# An antibody Fv against WhiB, substitution by substitution

The surface this binder covers on WhiB, a transcriptional regulator from Streptomyces, is built from short helices and the loops between them. It combines an acidic stretch with a nonpolar patch rich in aromatic side chains. Nothing here comes from an assay: the structures and all effects on binding are a model's predictions.

Target: MDWRARGLCLTEDPDLFFPIGGFNSGPAAIQTDEAKAVCRHCPVTRQCLAWAVDAGPVEGIWGGTTEGERRALRRRAVRASRATESAA

Starting design: VH: EVQLVESGGGVVQPGGSLRLSCAASGFEDDKTKMSWIRQAPGKGLEWVSGIRVRSGITYYRDSVKGRFTISRDNSRKTLYLQMNSLRAEDTAVYYCARTEQRGDGGTRLEYWGQGTTVTVSS VL: DIVMTQTPLSLPVTPGEPASISCRSNQDLIFHFGQYGVEWYLQKPGQSPRLLIYKASDRLSGVPDRFSGSGAGTDFTLRISRVEAEDVGVYYCMQALKSPHTFGQGTKVDIK

A model of the two together, with the target as the first chain:
Amino acid sequence: MDWRARGLCLTEDPDLFFPIGGFNSGPAAIQTDEAKAVCRHCPVTRQCLAWAVDAGPVEGIWGGTTEGERRALRRRAVRASRATESAA
Amino acid sequence: EVQLVESGGGVVQPGGSLRLSCAASGFEDDKTKMSWIRQAPGKGLEWVSGIRVRSGITYYRDSVKGRFTISRDNSRKTLYLQMNSLRAEDTAVYYCARTEQRGDGGTRLEYWGQGTTVTVSS
Amino acid sequence: DIVMTQTPLSLPVTPGEPASISCRSNQDLIFHFGQYGVEWYLQKPGQSPRLLIYKASDRLSGVPDRFSGSGAGTDFTLRISRVEAEDVGVYYCMQALKSPHTFGQGTKVDIK
Repeated sequence: MDWRARGLCLTEDPDLFFPIGGFNSGPAAIQTDEAKAVCRHCPVTRQCLAWAVDAGPVEGIWGGTTEGERRALRRRAVRASRATESAA
Repeated sequence: EVQLVESGGGVVQPGGSLRLSCAASGFEDDKTKMSWIRQAPGKGLEWVSGIRVRSGITYYRDSVKGRFTISRDNSRKTLYLQMNSLRAEDTAVYYCARTEQRGDGGTRLEYWGQGTTVTVSS
Repeated sequence: DIVMTQTPLSLPVTPGEPASISCRSNQDLIFHFGQYGVEWYLQKPGQSPRLLIYKASDRLSGVPDRFSGSGAGTDFTLRISRVEAEDVGVYYCMQALKSPHTFGQGTKVDIK
């Protein structure tokens, strides 16, 4: 609960974390990298990422990740869970 | 002392072009965002365009996208709005505004110029 | 685009009395964990706009404490606890969550 108030993003312009424009385009990629740089220095990046992965699809950059990246993380967690179950 | 001064307004026919300038003084070059906001006669405020100063990333309201281009000359610390294919509905006072970069969030258009008038009439 | 709807559009006031202005959006304006991207501006007659409130409730330094902002989700309010003659002008809310940013229509506050 208290970690939510310690996010570095809360002192930035909010729209930085909602990149606009086509992915693969220079502007959207530059904005995404800028937002991720804020998250890389954030003391609560791991908690923010864990929350966003568990919350399901949420718009924007959270915990240094895009929704596409979070979707990939969820897929890996499912695969790892099946591998552990098979080995047991 | 922070000061923003707009210029370049005038009277132009539909389909014409104008370039607005916003000279900034009292600023260091920083990570702030600058914006153009307009106000048609007797009407409310309308956000038009913005630019992130350091990265150069630009934003536009839909009604001006493709016709207006926001840019900044980093050496002169001057913000521009190139307005092409002007229409009667673009008639307004155009304000330049910027955020304060204090790490406290928000768009926070804290500094505003006095405005420059654009009139599009046939 | 996020649409901001202000009510009332015209607000005649008596000095010394409270005043309230409502702003409603068509989308939740939450930024991450309970911060809201709403700003309030005042444009006095013949002047450029002036920022009063950001993050829905944070008063800009130098703004009198009779101004307060509140709200959450899609509903936001600017309150003037005791209106003074110098408070006359047009008040605008703006969503500051996402570009393109959008203003409400404005509320003209005037002395009765």

Numbering runs sequentially along each chain. Binder residues carry VH or VL, and all others belong to the target.

At the start, VH K33 and VH R52 form salt bridges with D13 and D15, while the VL CDR-L1 loop lies across the nonpolar patch. Each variant is made from, and compared with, the best design so far, called the parent.

## VH Y59->P

What happens when proline replaces this CDR-H2 tyrosine?

Result: The variant is predicted to improve binding. Tyrosine packed against I20 and hydrogen-bonded to Q31; proline keeps only the packing. Elsewhere, VH K31 gains a salt bridge with E12, VH R54 meets E34, and VH S55 takes over I30 from VH I57. The smaller, more rigid residue may let the loop settle differently. This variant becomes the parent.

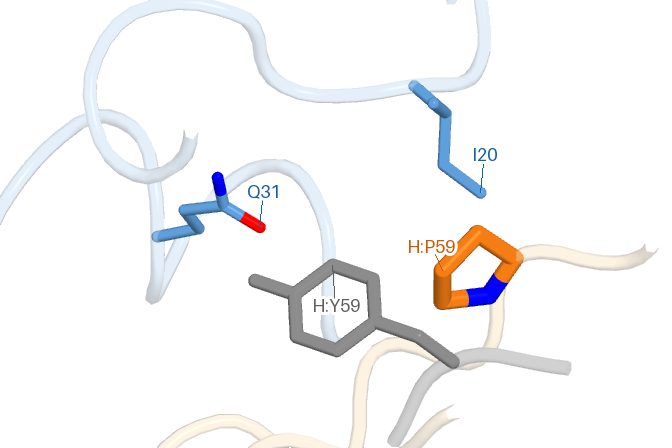
VH Y59->P beside I20 and Q31, with the old side chain gray, the new one orange and target residues blue. Only one of the repeated predictions is pictured each time, with dashes for its possible hydrogen bonds; a bond that most other predictions lack is treated as absent in the text.

## VL L97->T

How does threonine compare with leucine in CDR-L3?

Result: It is strongly disfavored by the calculation. Both touch F18, but the backbone hydrogen bond to D15 disappears, as do the bonds from VL Q35 to the L10 and E12 backbones. A shorter residue that branches close to the main chain may disturb the loop's seating.

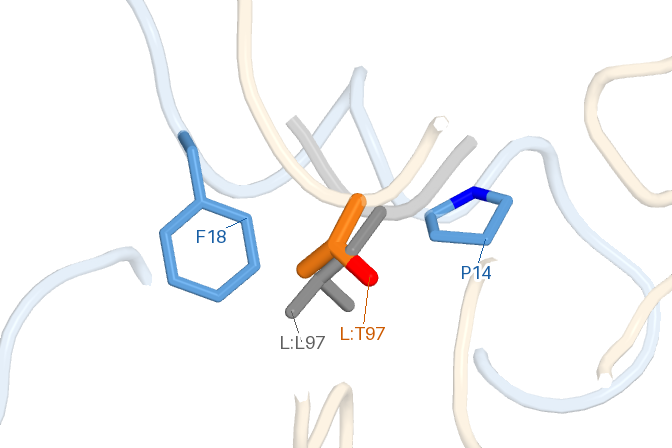
VL L97->T with P14 and F18.

## VL F31->I

What does isoleucine do at this CDR-L1 position?

Result: The substitution is predicted to be severely damaging. Phenylalanine lay against C9, P14, F17 and F18, whereas the variant yields no reliable complex to inspect. Isoleucine is also hydrophobic, so the missing ingredient may be the broad, flat ring.

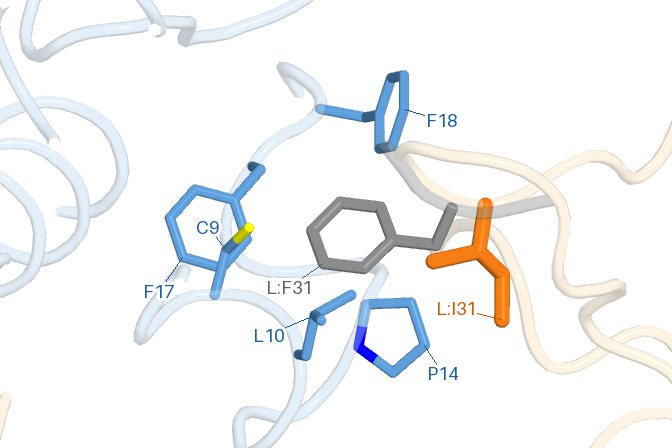
VL F31->I with C9, L10, P14, F17 and F18.

## VL H101->K

What follows from putting lysine in CDR-L3?

Result: The variant is inferior by the score. Histidine rested against D15; lysine does too, and adds salt bridges with D13 and D15. However, VH R52 gives up D13 for E12 and E34, and VH K31 loses E12. The extra charge seems to reshuffle an acidic site that already has partners.

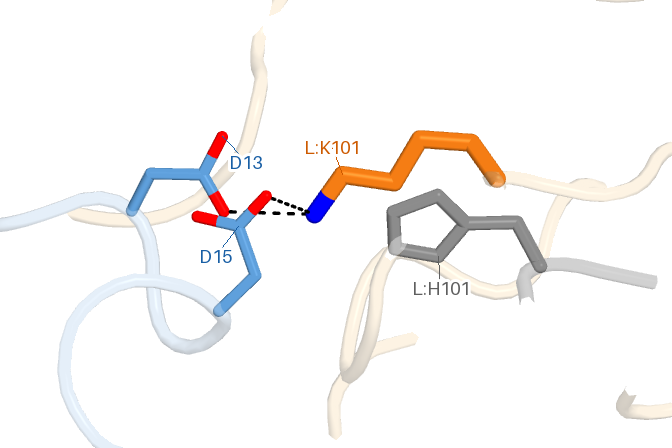
VL H101->K with D13 and D15.

## VH R52->Y and VL S99->K

How does the design respond to a tyrosine in CDR-H2 and a lysine in CDR-L3?

Result: The pair is predicted to impair binding greatly, and the model cannot place the binder with confidence. Arginine had paired with D13 and D15 and leaned on L16, while serine hydrogen-bonded to D15. Changing two partners of D15 together is a plausible cause, though their shares are unknown.

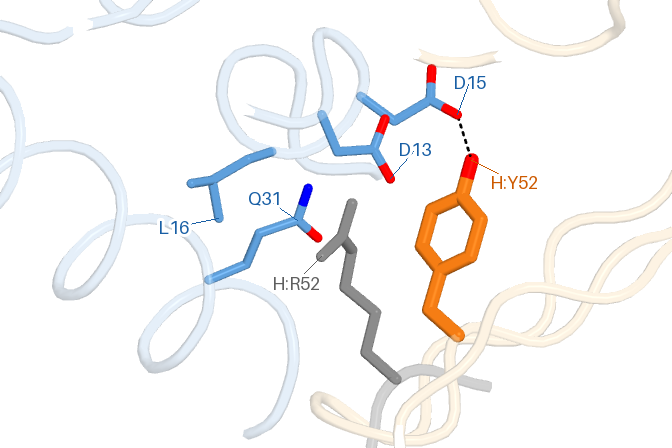
VH R52->Y with D13, D15, L16 and Q31.

## VH G56->Y and VL F31->V

What if one residue grows while another shrinks?

Result: This variant is far inferior by the score. Glycine only grazed P27, and tyrosine now reaches I30, but VH S55 loses I30 and Q31. Valine merely brushes P14, F18 and W62, leaving little of the phenylalanine's packing. That fits the isoleucine result, although the VH substitution may contribute.

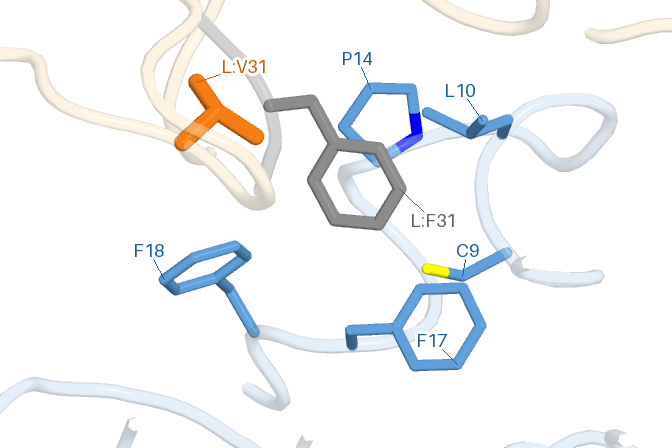
VL F31->V with C9, L10, P14, F17 and F18.

## VH G56->Q and VH P59->V

How do these two CDR-H2 substitutions fare together?

Result: The calculation disfavors them heavily. Glutamine finds no lasting partner, and valine touches I20 just as proline did. VH I57 regains I30, while VH R54 loses E34 and VH S55 loses I30 and Q31. Glycine and proline both shape backbones, so replacing them may undo the parent's loop arrangement.

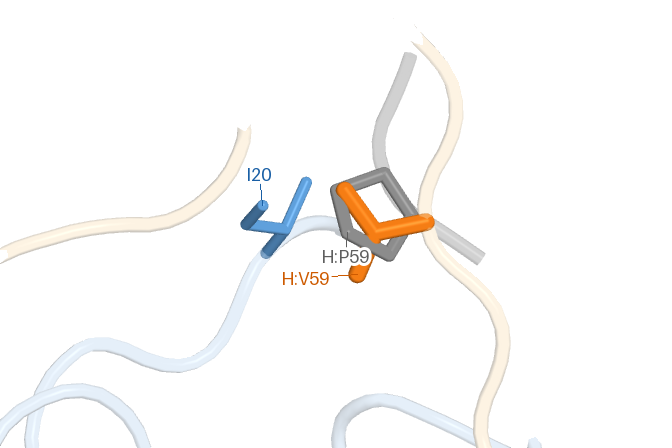
VH P59->V with I20.

## VH I57->G and VH T107->N

What comes of glycine in CDR-H2 alongside asparagine in CDR-H3?

Result: The combination is predicted to be advantageous. Isoleucine packed against I20, P27, A28 and Q31, yet glycine only skims P27. Asparagine, like threonine, hardly reaches D13. VH R52 gains Q31, and VH P59 leaves I20. The contacts do not readily explain the gain, and neither substitution can be credited alone. Both are carried forward in the new parent.

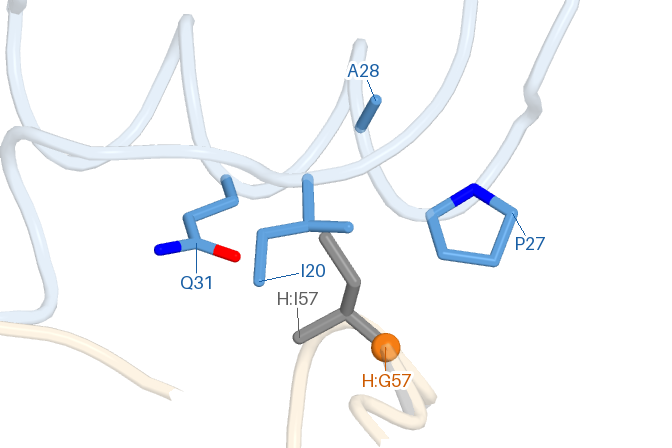
VH I57->G with I20, P27, A28 and Q31.

## VH G106->T and VL G34->L

What is the effect of giving side chains to these CDR-H3 and CDR-L1 glycines?

Result: The variant is predicted to impair binding. Threonine trades faint contacts with E12, D13 and P14 for one with T11. Leucine packs on A5, where glycine had grazed L10. Its neighbor VL Q35 loses P14 and the hydrogen bond to E12, which may outweigh the new packing.

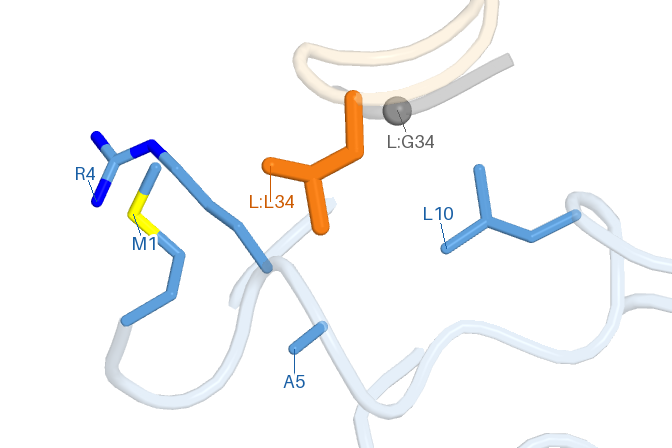
VL G34->L with M1, R4, A5 and L10.

## VL F31->H and VL L97->V

How do a smaller ring and a shorter aliphatic side chain perform?

Result: They are predicted to be highly damaging. Histidine holds P14 but gives up C9, F17 and F18. Valine scarcely touches F18 and lacks the backbone bond to D15, and VL Q35 loses both backbone partners. Either substitution could be responsible, since both positions also fared poorly when changed alone.

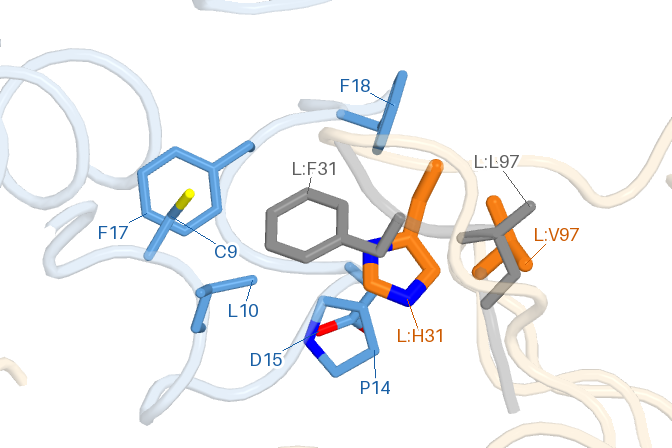
VL F31->H and VL L97->V with C9, L10, P14, D15, F17 and F18.

## VH S55->F and VH G103->N

What does the model make of larger residues in CDR-H2 and CDR-H3?

Result: The pair is markedly inferior by the score. Serine sat against P27, I30 and Q31; phenylalanine instead meets L16, Q31 and E34. VH R52 loses L16 and Q31, suggesting that the ring takes its space. VH K31 also cedes E12 to VH R54. Asparagine remains as marginal at T11 as glycine was, but its effect cannot be separated.

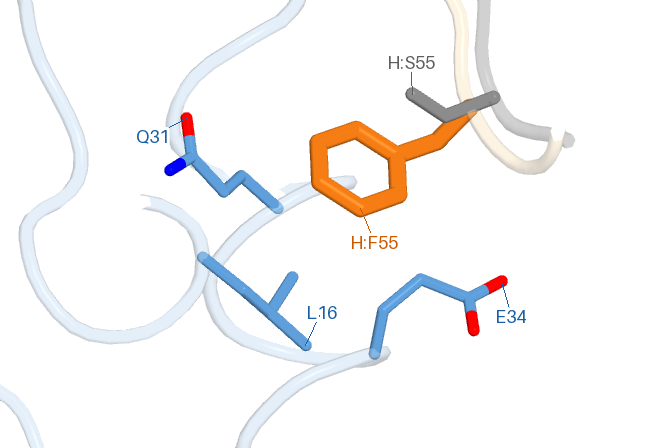
VH S55->F with L16, Q31 and E34, the old binder overlaid on the new pose.

## VH G106->L and VL Q35->F

What happens with a hydrophobic substitution in each chain?

Result: The variant is strongly disfavored by the calculation. Phenylalanine packs on L10 and P14, but its side chain cannot reproduce glutamine's hydrogen bonds to the L10 and E12 backbones. Leucine presses on E12, which glycine only brushed, and VH G105 loses its backbone bond to T11. This stretch appears to suit polar partners better than added bulk.

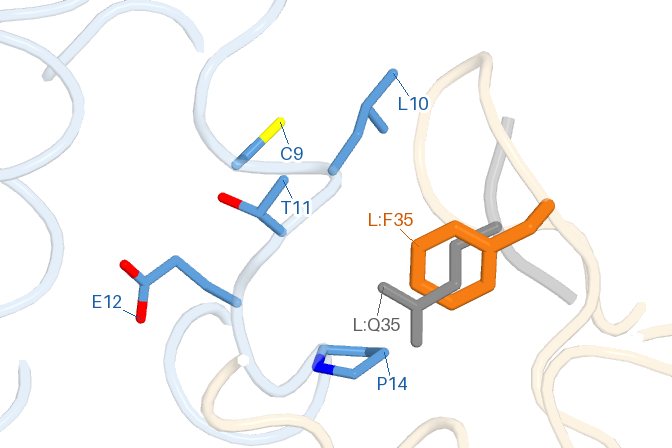
VL Q35->F with C9, L10, T11, E12 and P14.

## VL F33->V

How does valine compare with this other CDR-L1 phenylalanine?

Result: A large loss of binding is predicted. The ring lay among W3, R4, W51 and W62, and valine retains only R4 and W51. VL I30 picks up W51 and W62, but VL F31 loses C9 and F17. Valine is probably too small to span the tryptophans.

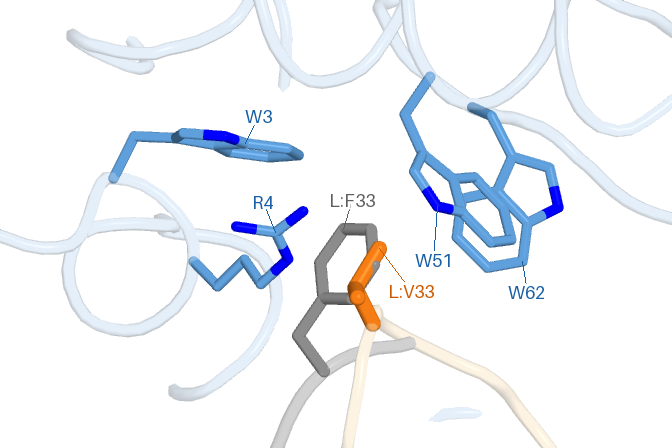
VL F33->V with W3, R4, W51 and W62.

## VL F33->Q and VL S99->F

What if CDR-L1 loses a phenylalanine and CDR-L3 gains one?

Result: The exchange is predicted to be very damaging. Glutamine, like valine, keeps R4 and W51 but misses W3 and W62. The new phenylalanine packs on D15 and I20 in place of serine's hydrogen bonds to D15, and VH R52 loses D13. Both the aromatic and acidic sites are disturbed, so either may account for the drop.

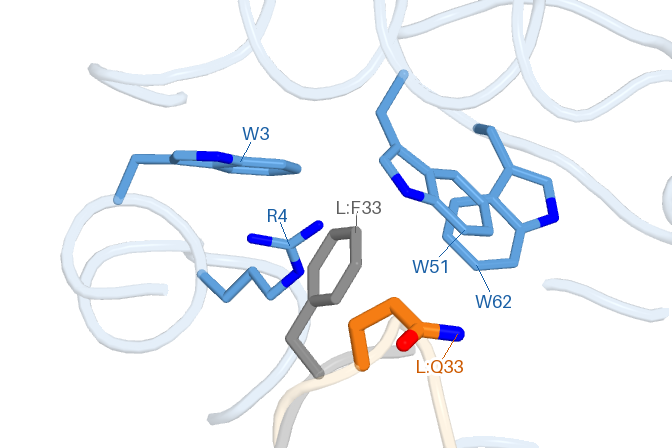
VL F33->Q with W3, R4, W51 and W62.

## VL F31->Y

What difference does a hydroxyl on the ring make?

Result: The variant is far inferior by the score. Tyrosine keeps the ring's contacts, adds L10 and hydrogen-bonds to the C9 backbone. VL Q35, though, loses P14 and its bonds to L10 and E12. The hydroxyl may displace this neighbor, suggesting that exact fit matters beyond aromatic character.

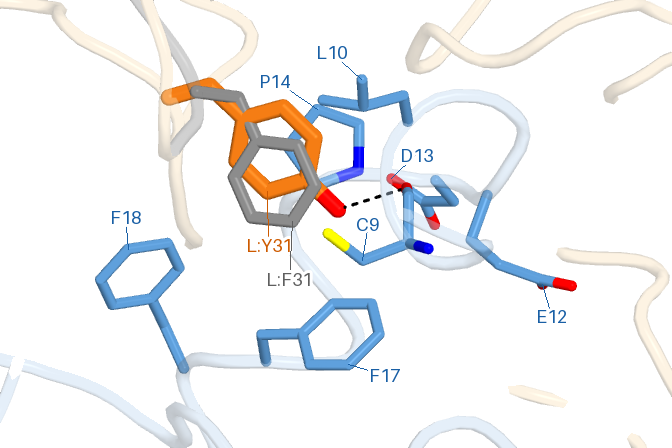
VL F31->Y with C9, L10, E12, D13, P14, F17 and F18.

## VL F31->L

How does leucine behave at the same position?

Result: It is predicted to impair binding severely. As with isoleucine, no dependable pose emerges. An aliphatic side chain apparently cannot stand in for the ring against C9, P14, F17 and F18.

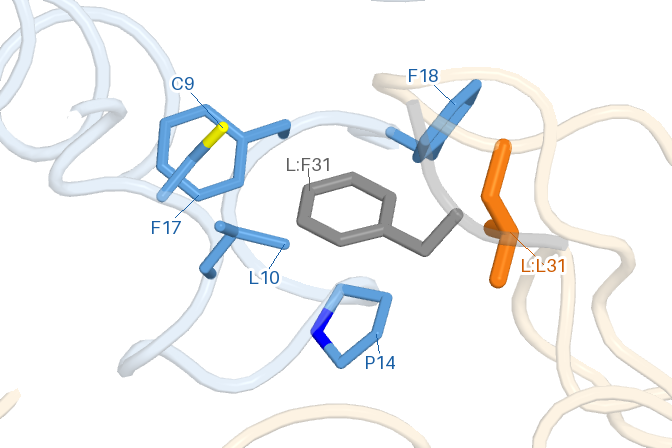
VL F31->L with C9, L10, P14, F17 and F18.

## The resulting design

The best design carries VH Y59->P, VH I57->G and VH T107->N. It is far superior to the start by the score, and its interface is modelled with confidence.

Final design: VH: EVQLVESGGGVVQPGGSLRLSCAASGFEDDKTKMSWIRQAPGKGLEWVSGIRVRSGGTPYRDSVKGRFTISRDNSRKTLYLQMNSLRAEDTAVYYCARTEQRGDGGNRLEYWGQGTTVTVSS VL: DIVMTQTPLSLPVTPGEPASISCRSNQDLIFHFGQYGVEWYLQKPGQSPRLLIYKASDRLSGVPDRFSGSGAGTDFTLRISRVEAEDVGVYYCMQALKSPHTFGQGTKVDIK

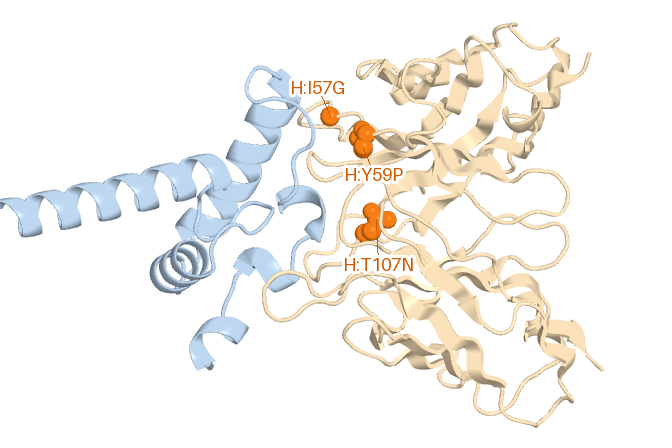
The whole final complex, with the target pale blue, the binder pale orange and side chains that differ from the start as orange spheres.

## What does this target want from a binder?

The predictions favor two phenylalanines on the nonpolar patch: VL F31 against C9, P14, F17 and F18, and VL F33 among W3, R4, W51 and W62. Every variant replacing either fared much worse, even with tyrosine at VL 31. Leucine is preferred at VL 97, where it packs on F18 and bonds through its backbone to D15.

Along the acidic stretch, they favor the existing positive partners: VH K33 and VH R52 for D13 and D15, and VH K31 for E12. Hydrogen bonds complete the fit, from VL S99 to D15, VL Q35 to the L10 and E12 backbones, and VH G105 to T11.

Near P27, I30 and Q31, the favored CDR-H2 is compact, with serine at VH 55, glycines at VH 56 and 57, and proline at VH 59, although only the proline was tested alone. The calculations discourage extra charge at VL 101, hydrophobic replacements for the hydrogen-bonding residues, and new contacts that come at a neighbor's expense.